Substitutions in an antibody against a putative quinol monooxygenase

The surface this antibody covers is a largely helical patch, with an adjoining proline-rich loop and part of a strand, where aromatic side chains lie among glutamates and lysines. It belongs to a putative quinol monooxygenase from Cyanophyceae. All structures and binding outcomes here come from computation, and none has been measured.

Target sequence: MSQQSLFVFACITPKSEHFEDALSAVESIIERTRAEAGCQNFSLYQALDRSCFYLFEEWITQEALNTHYEKPYTKAIFEKYKTWLACPPEIRKMNAVKG

Starting antibody Fv: VH: QVQLPESGPRLVKPSETLSLTCSVSGESITRGIYYWTWIRQHPGKGLEWIGNIEYEGDAKYSPSLKTRLTISIDTSKNQFYLRLNSATAADTAVYYCARLPDAFMILFFEEFEDDVWGQGTTVTVSS VL: DIVMTQSPLSLPVTPGEPASISCRSSQSLLLWGEYNFLDWYLQKPGQSPQLLIYLASKRASGVPDRFSGSGSGTYFTLKISRVEAEDVGVYYCMQNLETPYTFGQGTKVEIK

In silico complex, binder last:
Amino acid sequence: MSQQSLFVFACITPKSEHFEDALSAVESIIERTRAEAGCQNFSLYQALDRSCFYLFEEWITQEALNTHYEKPYTKAIFEKYKTWLACPPEIRKMNAVKG
Amino acid sequence: QVQLPESGPRLVKPSETLSLTCSVSGESITRGIYYWTWIRQHPGKGLEWIGNIEYEGDAKYSPSLKTRLTISIDTSKNQFYLRLNSATAADTAVYYCARLPDAFMILFFEEFEDDVWGQGTTVTVSS
Amino acid sequence: DIVMTQSPLSLPVTPGEPASISCRSSQSLLLWGEYNFLDWYLQKPGQSPQLLIYLASKRASGVPDRFSGSGSGTYFTLKISRVEAEDVGVYYCMQNLETPYTFGQGTKVEIK
Repeated sequence: MSQQSLFVFACITPKSEHFEDALSAVESIIERTRAEAGCQNFSLYQALDRSCFYLFEEWITQEALNTHYEKPYTKAIFEKYKTWLACPPEIRKMNAVKG
Repeated sequence: QVQLPESGPRLVKPSETLSLTCSVSGESITRGIYYWTWIRQHPGKGLEWIGNIEYEGDAKYSPSLKTRLTISIDTSKNQFYLRLNSATAADTAVYYCARLPDAFMILFFEEFEDDVWGQGTTVTVSS
Repeated sequence: DIVMTQSPLSLPVTPGEPASISCRSSQSLLLWGEYNFLDWYLQKPGQSPQLLIYLASKRASGVPDRFSGSGSGTYFTLKISRVEAEDVGVYYCMQNLETPYTFGQGTKVEIK
């Protein structure tokens, strides 16, 4: 079987009064996340109108992504997101078409 | 095949420390989606959440027990522990350890894994 | 602390009949207008508890489809469409929105 990366696109929609808090929290974990075994890409973007922000991620396996979700620093963000987000995070798992 | 046997003294004298060990077998205690949990059940009563711990050592406690309660984890032994200081007869109960997933984290995992409970151990606090 | 109140506390049933248990929370368990942080557990006689329903309405692995959960906010219901003898035990609702997590008092289901 060929090895395929797991790609993740996430759209995070904070309440307007918490946009900076939510964005800064993810920004604070970029370096640690990129250092995780199995993380190939972890990139943060914001919408030009600042209505939401986006993550583009690449993980070598589903288990590597699960390990990332289990990190205390990731869980701490998800806990704050209970208060900060206007709706659930939109998370899309993908594979490369040109694969 | 995950098992969580509880162990420790079944009889504790008043004012002494109630100490229990939960030994995790069949998986690593470092699984972060789960909280390693203590729950007790007084005779003829319902279930009471006591507290939990995640693998990096952060614990949360029931407010009614917080001043007497310590939950700790030893990842090298694949165990977590309950210490309840200054025991009284009111602490007589069946004590369960459990692996319970965080309900919020379930929203991000595509696959749900079952809860796992120990068999329960009865601890009696009496003279 | 969020207080969980179950009704009834005792529920004698005849096999083959439906059963219904309610659970009320002192605060809303609803997050983002969508997710209710309410679980249902069953403790069969002489056994440890086991999860039946999570997020108010989702069945845990291996749970028969005669069990269903519903409700939102502060009022929740567990239904058994056709009670079987193996369904006896004490049923608990539990909120896991915020610590300390709290259980209802339990509903003892037993055969008449």

Heavy-chain residues carry the prefix H:, light-chain residues L:, and target residues no prefix. Numbering is sequential along each chain, not by an antibody scheme. At the start, CDR-H3 lies against Tyr69 and Phe78, CDR-H1 meets Glu70 and Lys75, and CDR-L1 covers the loop around Pro88. Each variant is built on and compared with the reference, the best design so far.

Binding is evaluated for H:p.Phe108Tyr + H:p.Phe109Gln, which is predicted to neither help nor hurt. In CDR-H3, H:Tyr108 keeps the old ring's contacts with Phe78, Pro89 and Ile91, loses Tyr69 and gains a hydrogen bond to the Pro89 backbone. H:Gln109 keeps Tyr69 but gives up Asn66 and Glu70. Gains and losses may cancel, and the starting design remains the reference.

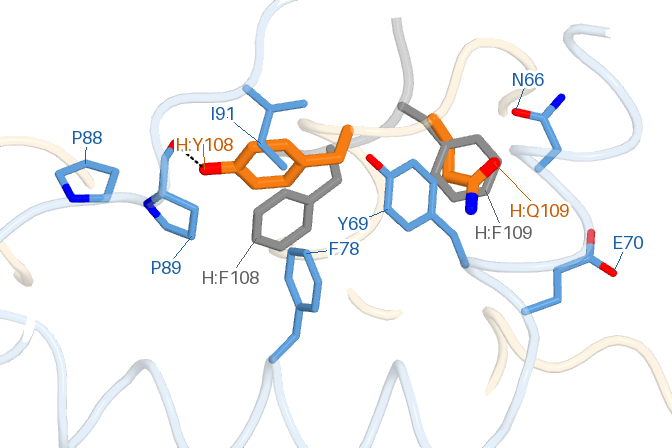
H:p.Phe108Tyr + H:p.Phe109Gln near Tyr69, Phe78, Pro89 and Ile91, with old side chains gray, new ones orange and target residues blue. Dashes in these pictures mark polar contacts in a single prediction; some don't hold up in repeat predictions, and the text doesn't count them.

Predicted binding by the H:p.Gly32Asn + H:p.Phe109Val variant far surpasses that of the reference. In CDR-H1, H:Gly32 hydrogen-bonds to Glu70 and Lys75 through its backbone. Asparagine keeps those bonds and adds a side chain that rests against Glu70 and bonds to its backbone. The smaller H:Val109 still reaches Asn66 and Tyr69. Nearby, H:Glu54 and H:Asp102 form salt bridges with Lys75, and H:Asp102 no longer sits close to the like-charged Glu79. The credit cannot be divided from this variant alone, and both substitutions enter the reference.

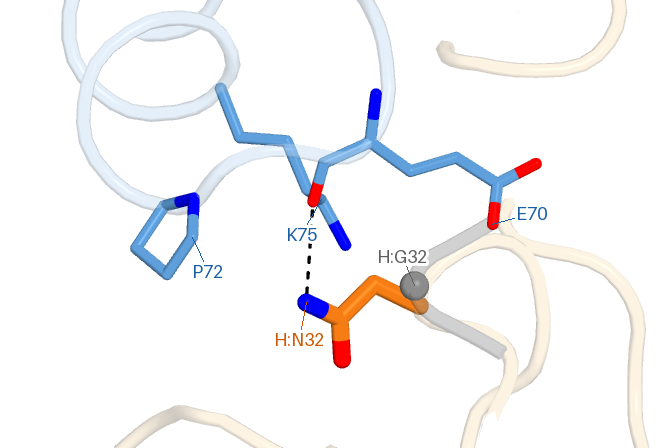
H:p.Gly32Asn beside Glu70, Pro72 and Lys75.

With the mutant H:p.Val109Asn, predicted target binding is diminished. Valine sits against Asn66 and Tyr69, whereas asparagine only grazes Asn66. The two are similar in size, so the likely cost is the loss of a nonpolar surface against the tyrosine ring. Valine stays.

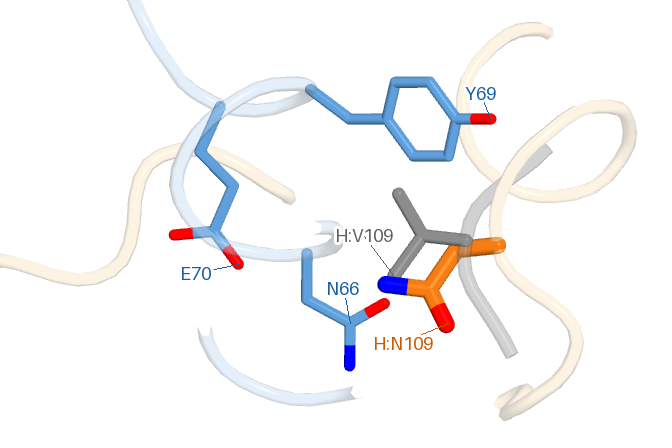
H:p.Val109Asn beside Asn66, Tyr69 and Glu70.

In summary, H:p.Ile33Lys + L:p.Tyr35Leu is a predicted setback. In CDR-H1, H:Lys33 makes fuller contact with Glu70 than isoleucine does and adds a backbone hydrogen bond, but the salt bridge from H:Arg31 to Glu70 disappears. In CDR-L1, leucine fails to keep the tyrosine's contact with Pro88. Either loss could matter, and neither substitution is kept.

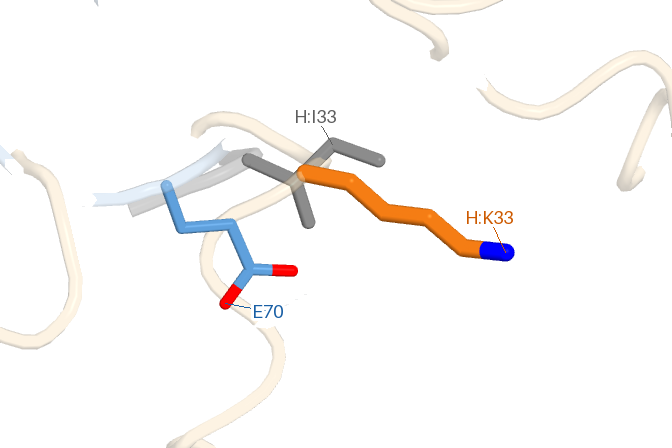
H:p.Ile33Lys beside Glu70.

What H:p.Asn32Gly + L:p.Glu34Lys does to predicted binding is weaken it greatly. Glycine retains only the backbone bond to Lys75, and the salt bridges from H:Arg31, H:Glu54 and H:Asp102 all go. In CDR-L1, lysine only brushes Pro88, which the glutamate lies against. The damage centers on Glu70 and Lys75, which points toward the missing asparagine without isolating it. The reference stands.

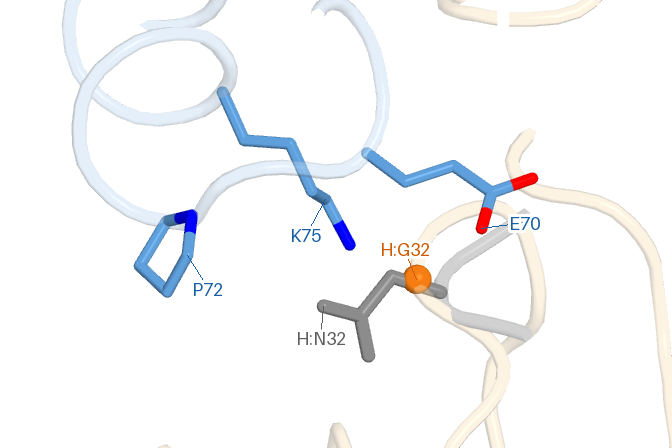
H:p.Asn32Gly beside Glu70, Pro72 and Lys75.

Binding is evaluated for H:p.Glu54Lys, which is predicted to hurt it severely. This CDR-H2 substitution replaces a salt bridge to Lys75 with a positive charge close to that same lysine. H:Arg31 also loses Glu70, and the H:Asn32 backbone loses its bonds to Glu70 and Lys75. Repulsion at one position appears to unsettle its neighbors, so the glutamate stays.

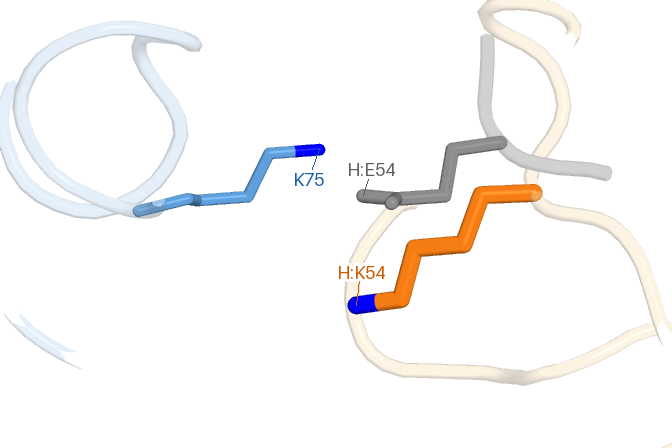
H:p.Glu54Lys beside Lys75.

Predicted binding by the H:p.Ile33Lys variant trails that of the reference. Lysine again lies closer against Glu70 than isoleucine does, yet forms no salt bridge. Meanwhile the H:Asn32 backbone loses its bond to Glu70, and H:Asp102 loses Lys75. This substitution is therefore unfavorable even without the light-chain change, perhaps because an extra positive charge disturbs existing pairings. Isoleucine is retained.

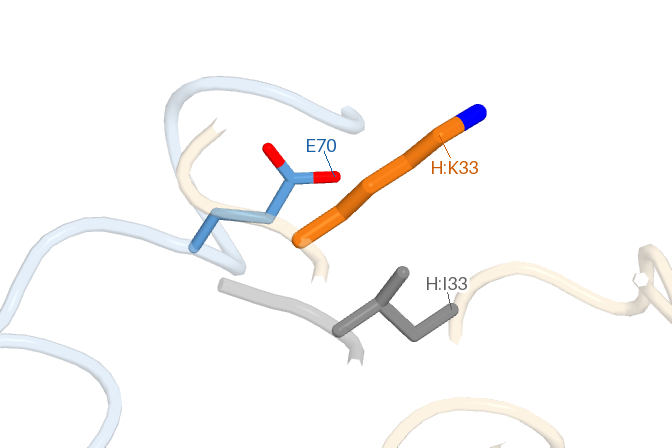
H:p.Ile33Lys beside Glu70.

With the mutant H:p.Asn32Ser, predicted target binding is sharply diminished. Serine makes only glancing contact with Glu70 and Lys75, in place of the asparagine's hydrogen bonds, and the H:Arg31 and H:Asp102 salt bridges are lost. This single substitution shows that position 32 matters in its own right. Polarity alone seems insufficient: the longer amide probably reaches the Glu70 backbone and steadies the loop. Asparagine stays.

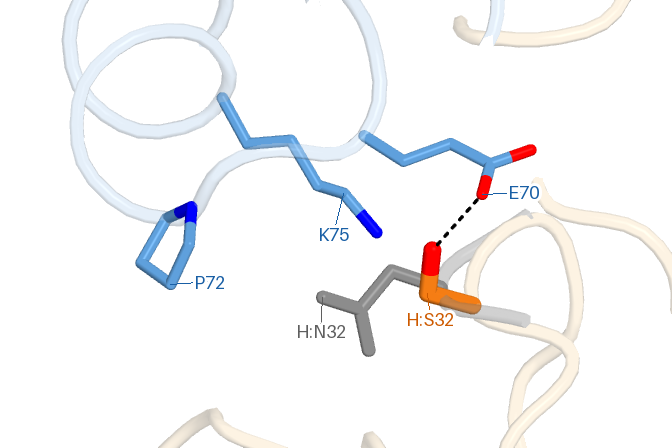
H:p.Asn32Ser beside Glu70, Pro72 and Lys75.

In summary, H:p.Asp102Phe + L:p.Leu31Ile is a large predicted setback. In CDR-H3, phenylalanine lies against Lys75 and Glu79 but cannot replace the aspartate's salt bridge. In CDR-L1, isoleucine contacts Lys82 as leucine does. New contacts appear at Glu79 and Lys82, while H:Val109 loses Asn66. Trading a charge partner of Lys75 for a nonpolar ring is the likelier cause, and the pair is dropped.

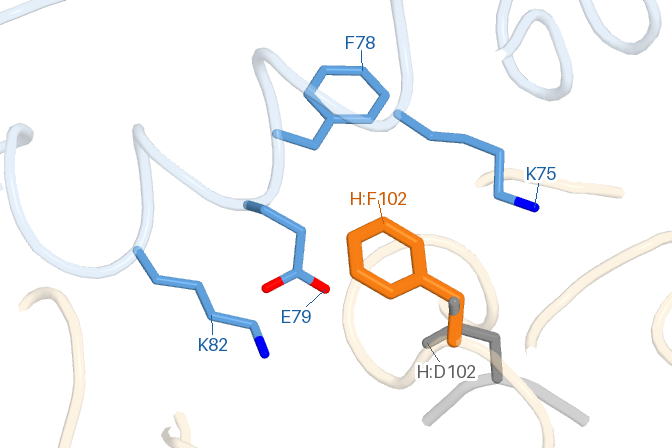
H:p.Asp102Phe beside Lys75, Phe78, Glu79 and Lys82.

What H:p.Phe104Leu does to predicted binding is strengthen it. At this CDR-H3 position, leucine touches Phe78 and Lys82 just as phenylalanine does. Lys82 gains a hydrogen bond from the backbone of L:Leu97 in CDR-L3, while its own backbone loses one from L:Trp32. The smaller side chain may let the light chain settle differently, though the contacts do not clearly explain the gain. This variant becomes the reference.

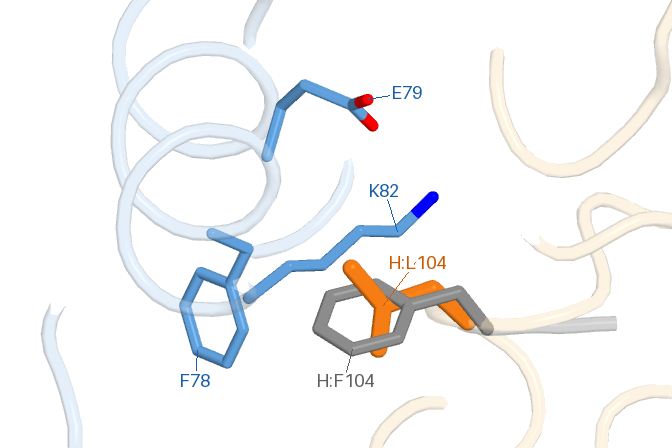
H:p.Phe104Leu beside Phe78, Glu79 and Lys82.

Binding is evaluated for H:p.Asn32Lys + H:p.Met105His, which is predicted to hurt it badly. H:Lys32 scarcely reaches Glu70 and makes none of the asparagine's hydrogen bonds. In CDR-H3, methionine nestles among Tyr69, Lys75 and Phe78, whereas histidine leaves them and bonds to Glu70. The H:Arg31 and H:Glu54 salt bridges also break. Both a polar anchor and a hydrophobic contact are gone, so the blame cannot be apportioned. Neither substitution is kept.

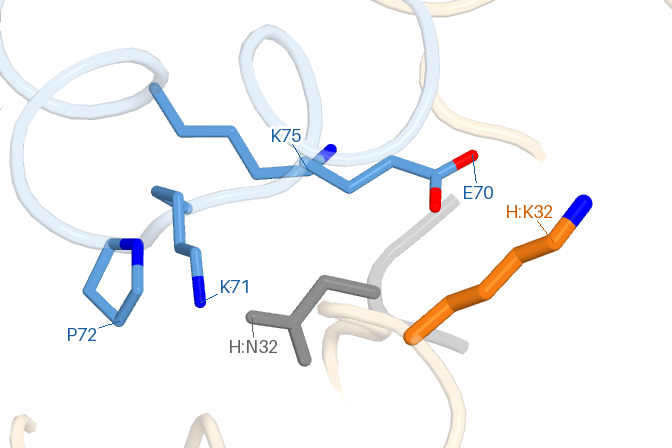
H:p.Asn32Lys beside Glu70, Lys71, Pro72 and Lys75.

Predicted binding by the H:p.Glu111Asn + L:p.Glu34Lys variant surpasses that of the reference. H:Glu111, in CDR-H3, has no stable target contact, and asparagine there only skims Gln62, Glu63 and Asn66. L:Lys34 rests against Pro88 as the glutamate does. The contacts explain little, although removing negative charge near Glu63 might help. Both substitutions are carried forward, and the result suggests that the lost asparagine was the main problem when L:p.Glu34Lys accompanied H:p.Asn32Gly.

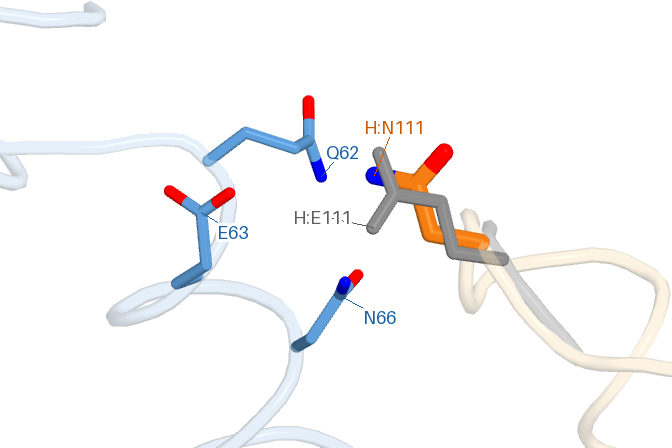
H:p.Glu111Asn beside Gln62, Glu63 and Asn66.

With the mutant H:p.Val109Tyr + H:p.Glu110Trp, predicted target binding is greatly diminished. H:Tyr109 gains a hydrogen bond to Glu70 but loses the valine's contact with Tyr69. H:Trp110 lies against Gln62 and Lys93, without the glutamate's salt bridge to Lys93 or its backbone bond to Asn66. Two bulky rings seem a poor exchange for a compact fit and a charge pair, and the reference is unchanged.

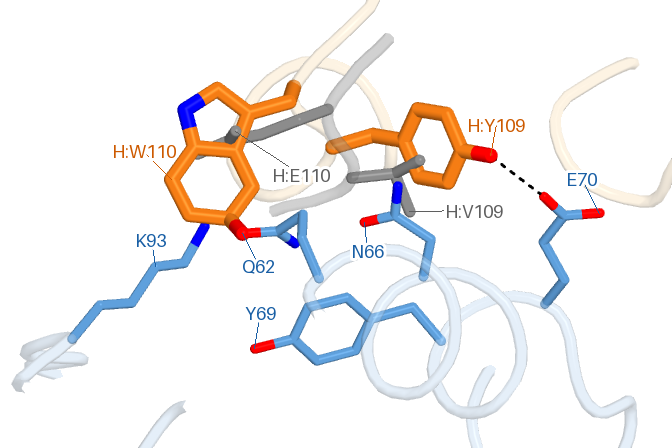
H:p.Val109Tyr + H:p.Glu110Trp beside Gln62, Asn66, Tyr69, Glu70 and Lys93.

In summary, H:p.Phe108His + L:p.Leu97Phe is a major predicted setback. H:Phe108 spans Tyr69, Phe78, Pro89 and Ile91, but the smaller, more polar histidine keeps only Phe78. L:Phe97 loses the backbone bond to Lys82, and H:Val109 and H:Glu110 each lose a contact. The hydrophobic patch probably needs a larger, less polar ring than histidine's, though the light-chain substitution may contribute. Both are discarded.

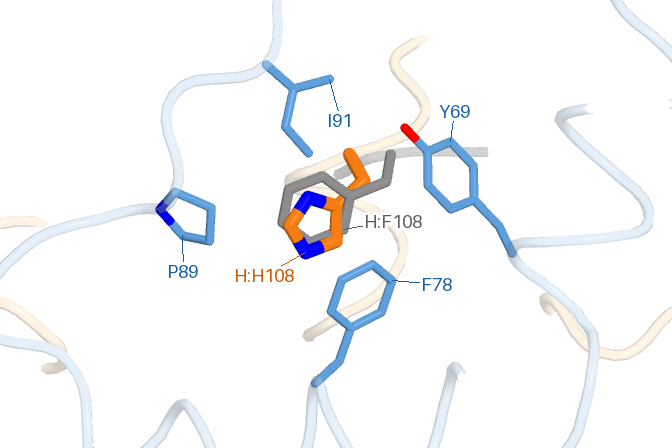
H:p.Phe108His beside Tyr69, Phe78, Pro89 and Ile91.

What H:p.Val109Phe + H:p.Asn111Glu does to predicted binding is weaken it substantially. Both positions return to their starting residues. Phenylalanine contacts Asn66 and Tyr69 but not Glu70, which valine reaches in the current reference, and glutamate makes no lasting contact. H:Arg31 and the H:Asn32 backbone also lose their bonds to Glu70, and H:Glu110 loses Gln62. Bulk at 109, charge at 111 or both may shift the loops, so valine and asparagine remain.

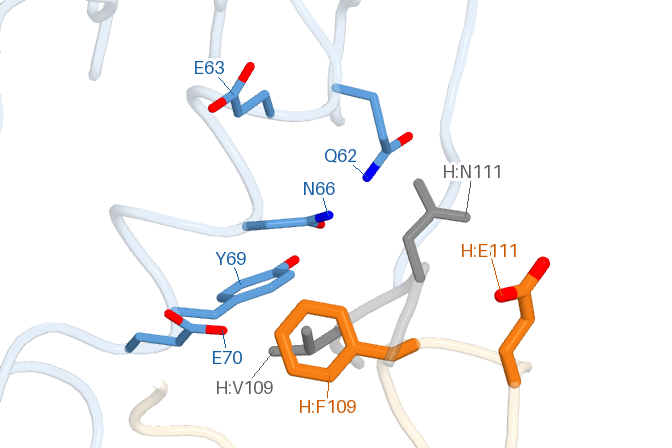
H:p.Val109Phe + H:p.Asn111Glu beside Gln62, Glu63, Asn66, Tyr69 and Glu70.

Binding is evaluated for H:p.Tyr35Asn, which is predicted to hurt it. This CDR-H1 tyrosine hydrogen-bonds to Lys75, whereas asparagine hardly reaches the lysine, presumably because it is too short. Added contact between H:Arg31 and Glu70 does not compensate, and tyrosine stays.

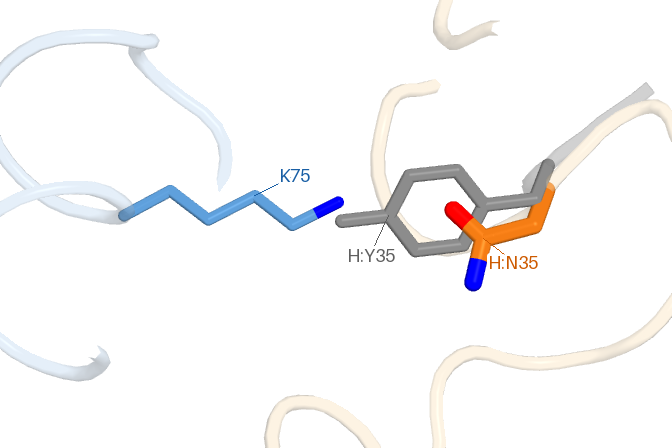
H:p.Tyr35Asn beside Lys75.

Predicted binding by the H:p.Glu110Thr + L:p.Trp32Gly variant falls far behind that of the reference. The complex can no longer be placed reliably, so the new contacts are unknown. In the reference, L:Trp32 covers Tyr81, Lys82, Leu85, Cys87, Pro88 and Pro89 and bonds to the Tyr81 backbone, while H:Glu110 pairs with Lys93. Glycine cannot supply that surface, nor threonine that charge, and either loss could be responsible. Neither substitution is kept.

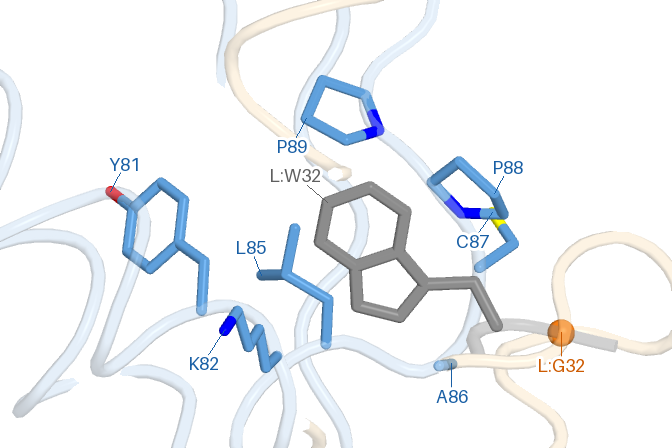
L:p.Trp32Gly beside Tyr81, Lys82 and the loop from Leu85 to Pro89.

The best design overall carries H:p.Gly32Asn + H:p.Phe104Leu + H:p.Phe109Val + H:p.Glu111Asn + L:p.Glu34Lys. It is predicted to bind far better than the starting antibody, and its interface is modelled with confidence.

Final antibody Fv: VH: QVQLPESGPRLVKPSETLSLTCSVSGESITRNIYYWTWIRQHPGKGLEWIGNIEYEGDAKYSPSLKTRLTISIDTSKNQFYLRLNSATAADTAVYYCARLPDALMILFVENFEDDVWGQGTTVTVSS VL: DIVMTQSPLSLPVTPGEPASISCRSSQSLLLWGKYNFLDWYLQKPGQSPQLLIYLASKRASGVPDRFSGSGSGTYFTLKISRVEAEDVGVYYCMQNLETPYTFGQGTKVEIK

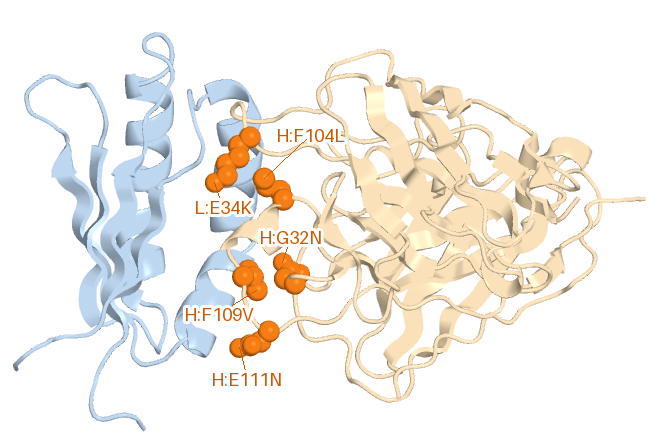
The whole final complex, with the target pale blue, the antibody pale orange and side chains that differ from the start as orange spheres.

On this target, the predictions favor a precise polar network around Glu70 and Lys75. Glu70 takes a salt bridge from H:Arg31 and hydrogen bonds from H:Asn32, whose amide outperforms every alternative tried. Lys75 is best met by acids at H:54 and H:102 and a long hydrogen-bonding side chain such as H:Tyr35. Lysine at H:33 or H:54 is disfavored, as are shorter residues at H:32 and H:35.

Beside that network, the predictions favor fitted hydrophobic contact across Tyr69, Phe78, Pro89 and Ile91: a six-membered aromatic ring at H:108, methionine at H:105, and compact nonpolar residues at H:104 and H:109. At the edges, they favor a broad ring at L:32 over the proline-rich loop, an acid at H:110 for Lys93, and neutral H:111 together with L:Lys34. The evidence for H:102, H:105, H:108 and these edge positions comes only from paired substitutions and is less certain. Throughout, the predictions weigh against added bulk or charge that gains a local contact at the expense of the bonds to Glu70 and Lys75.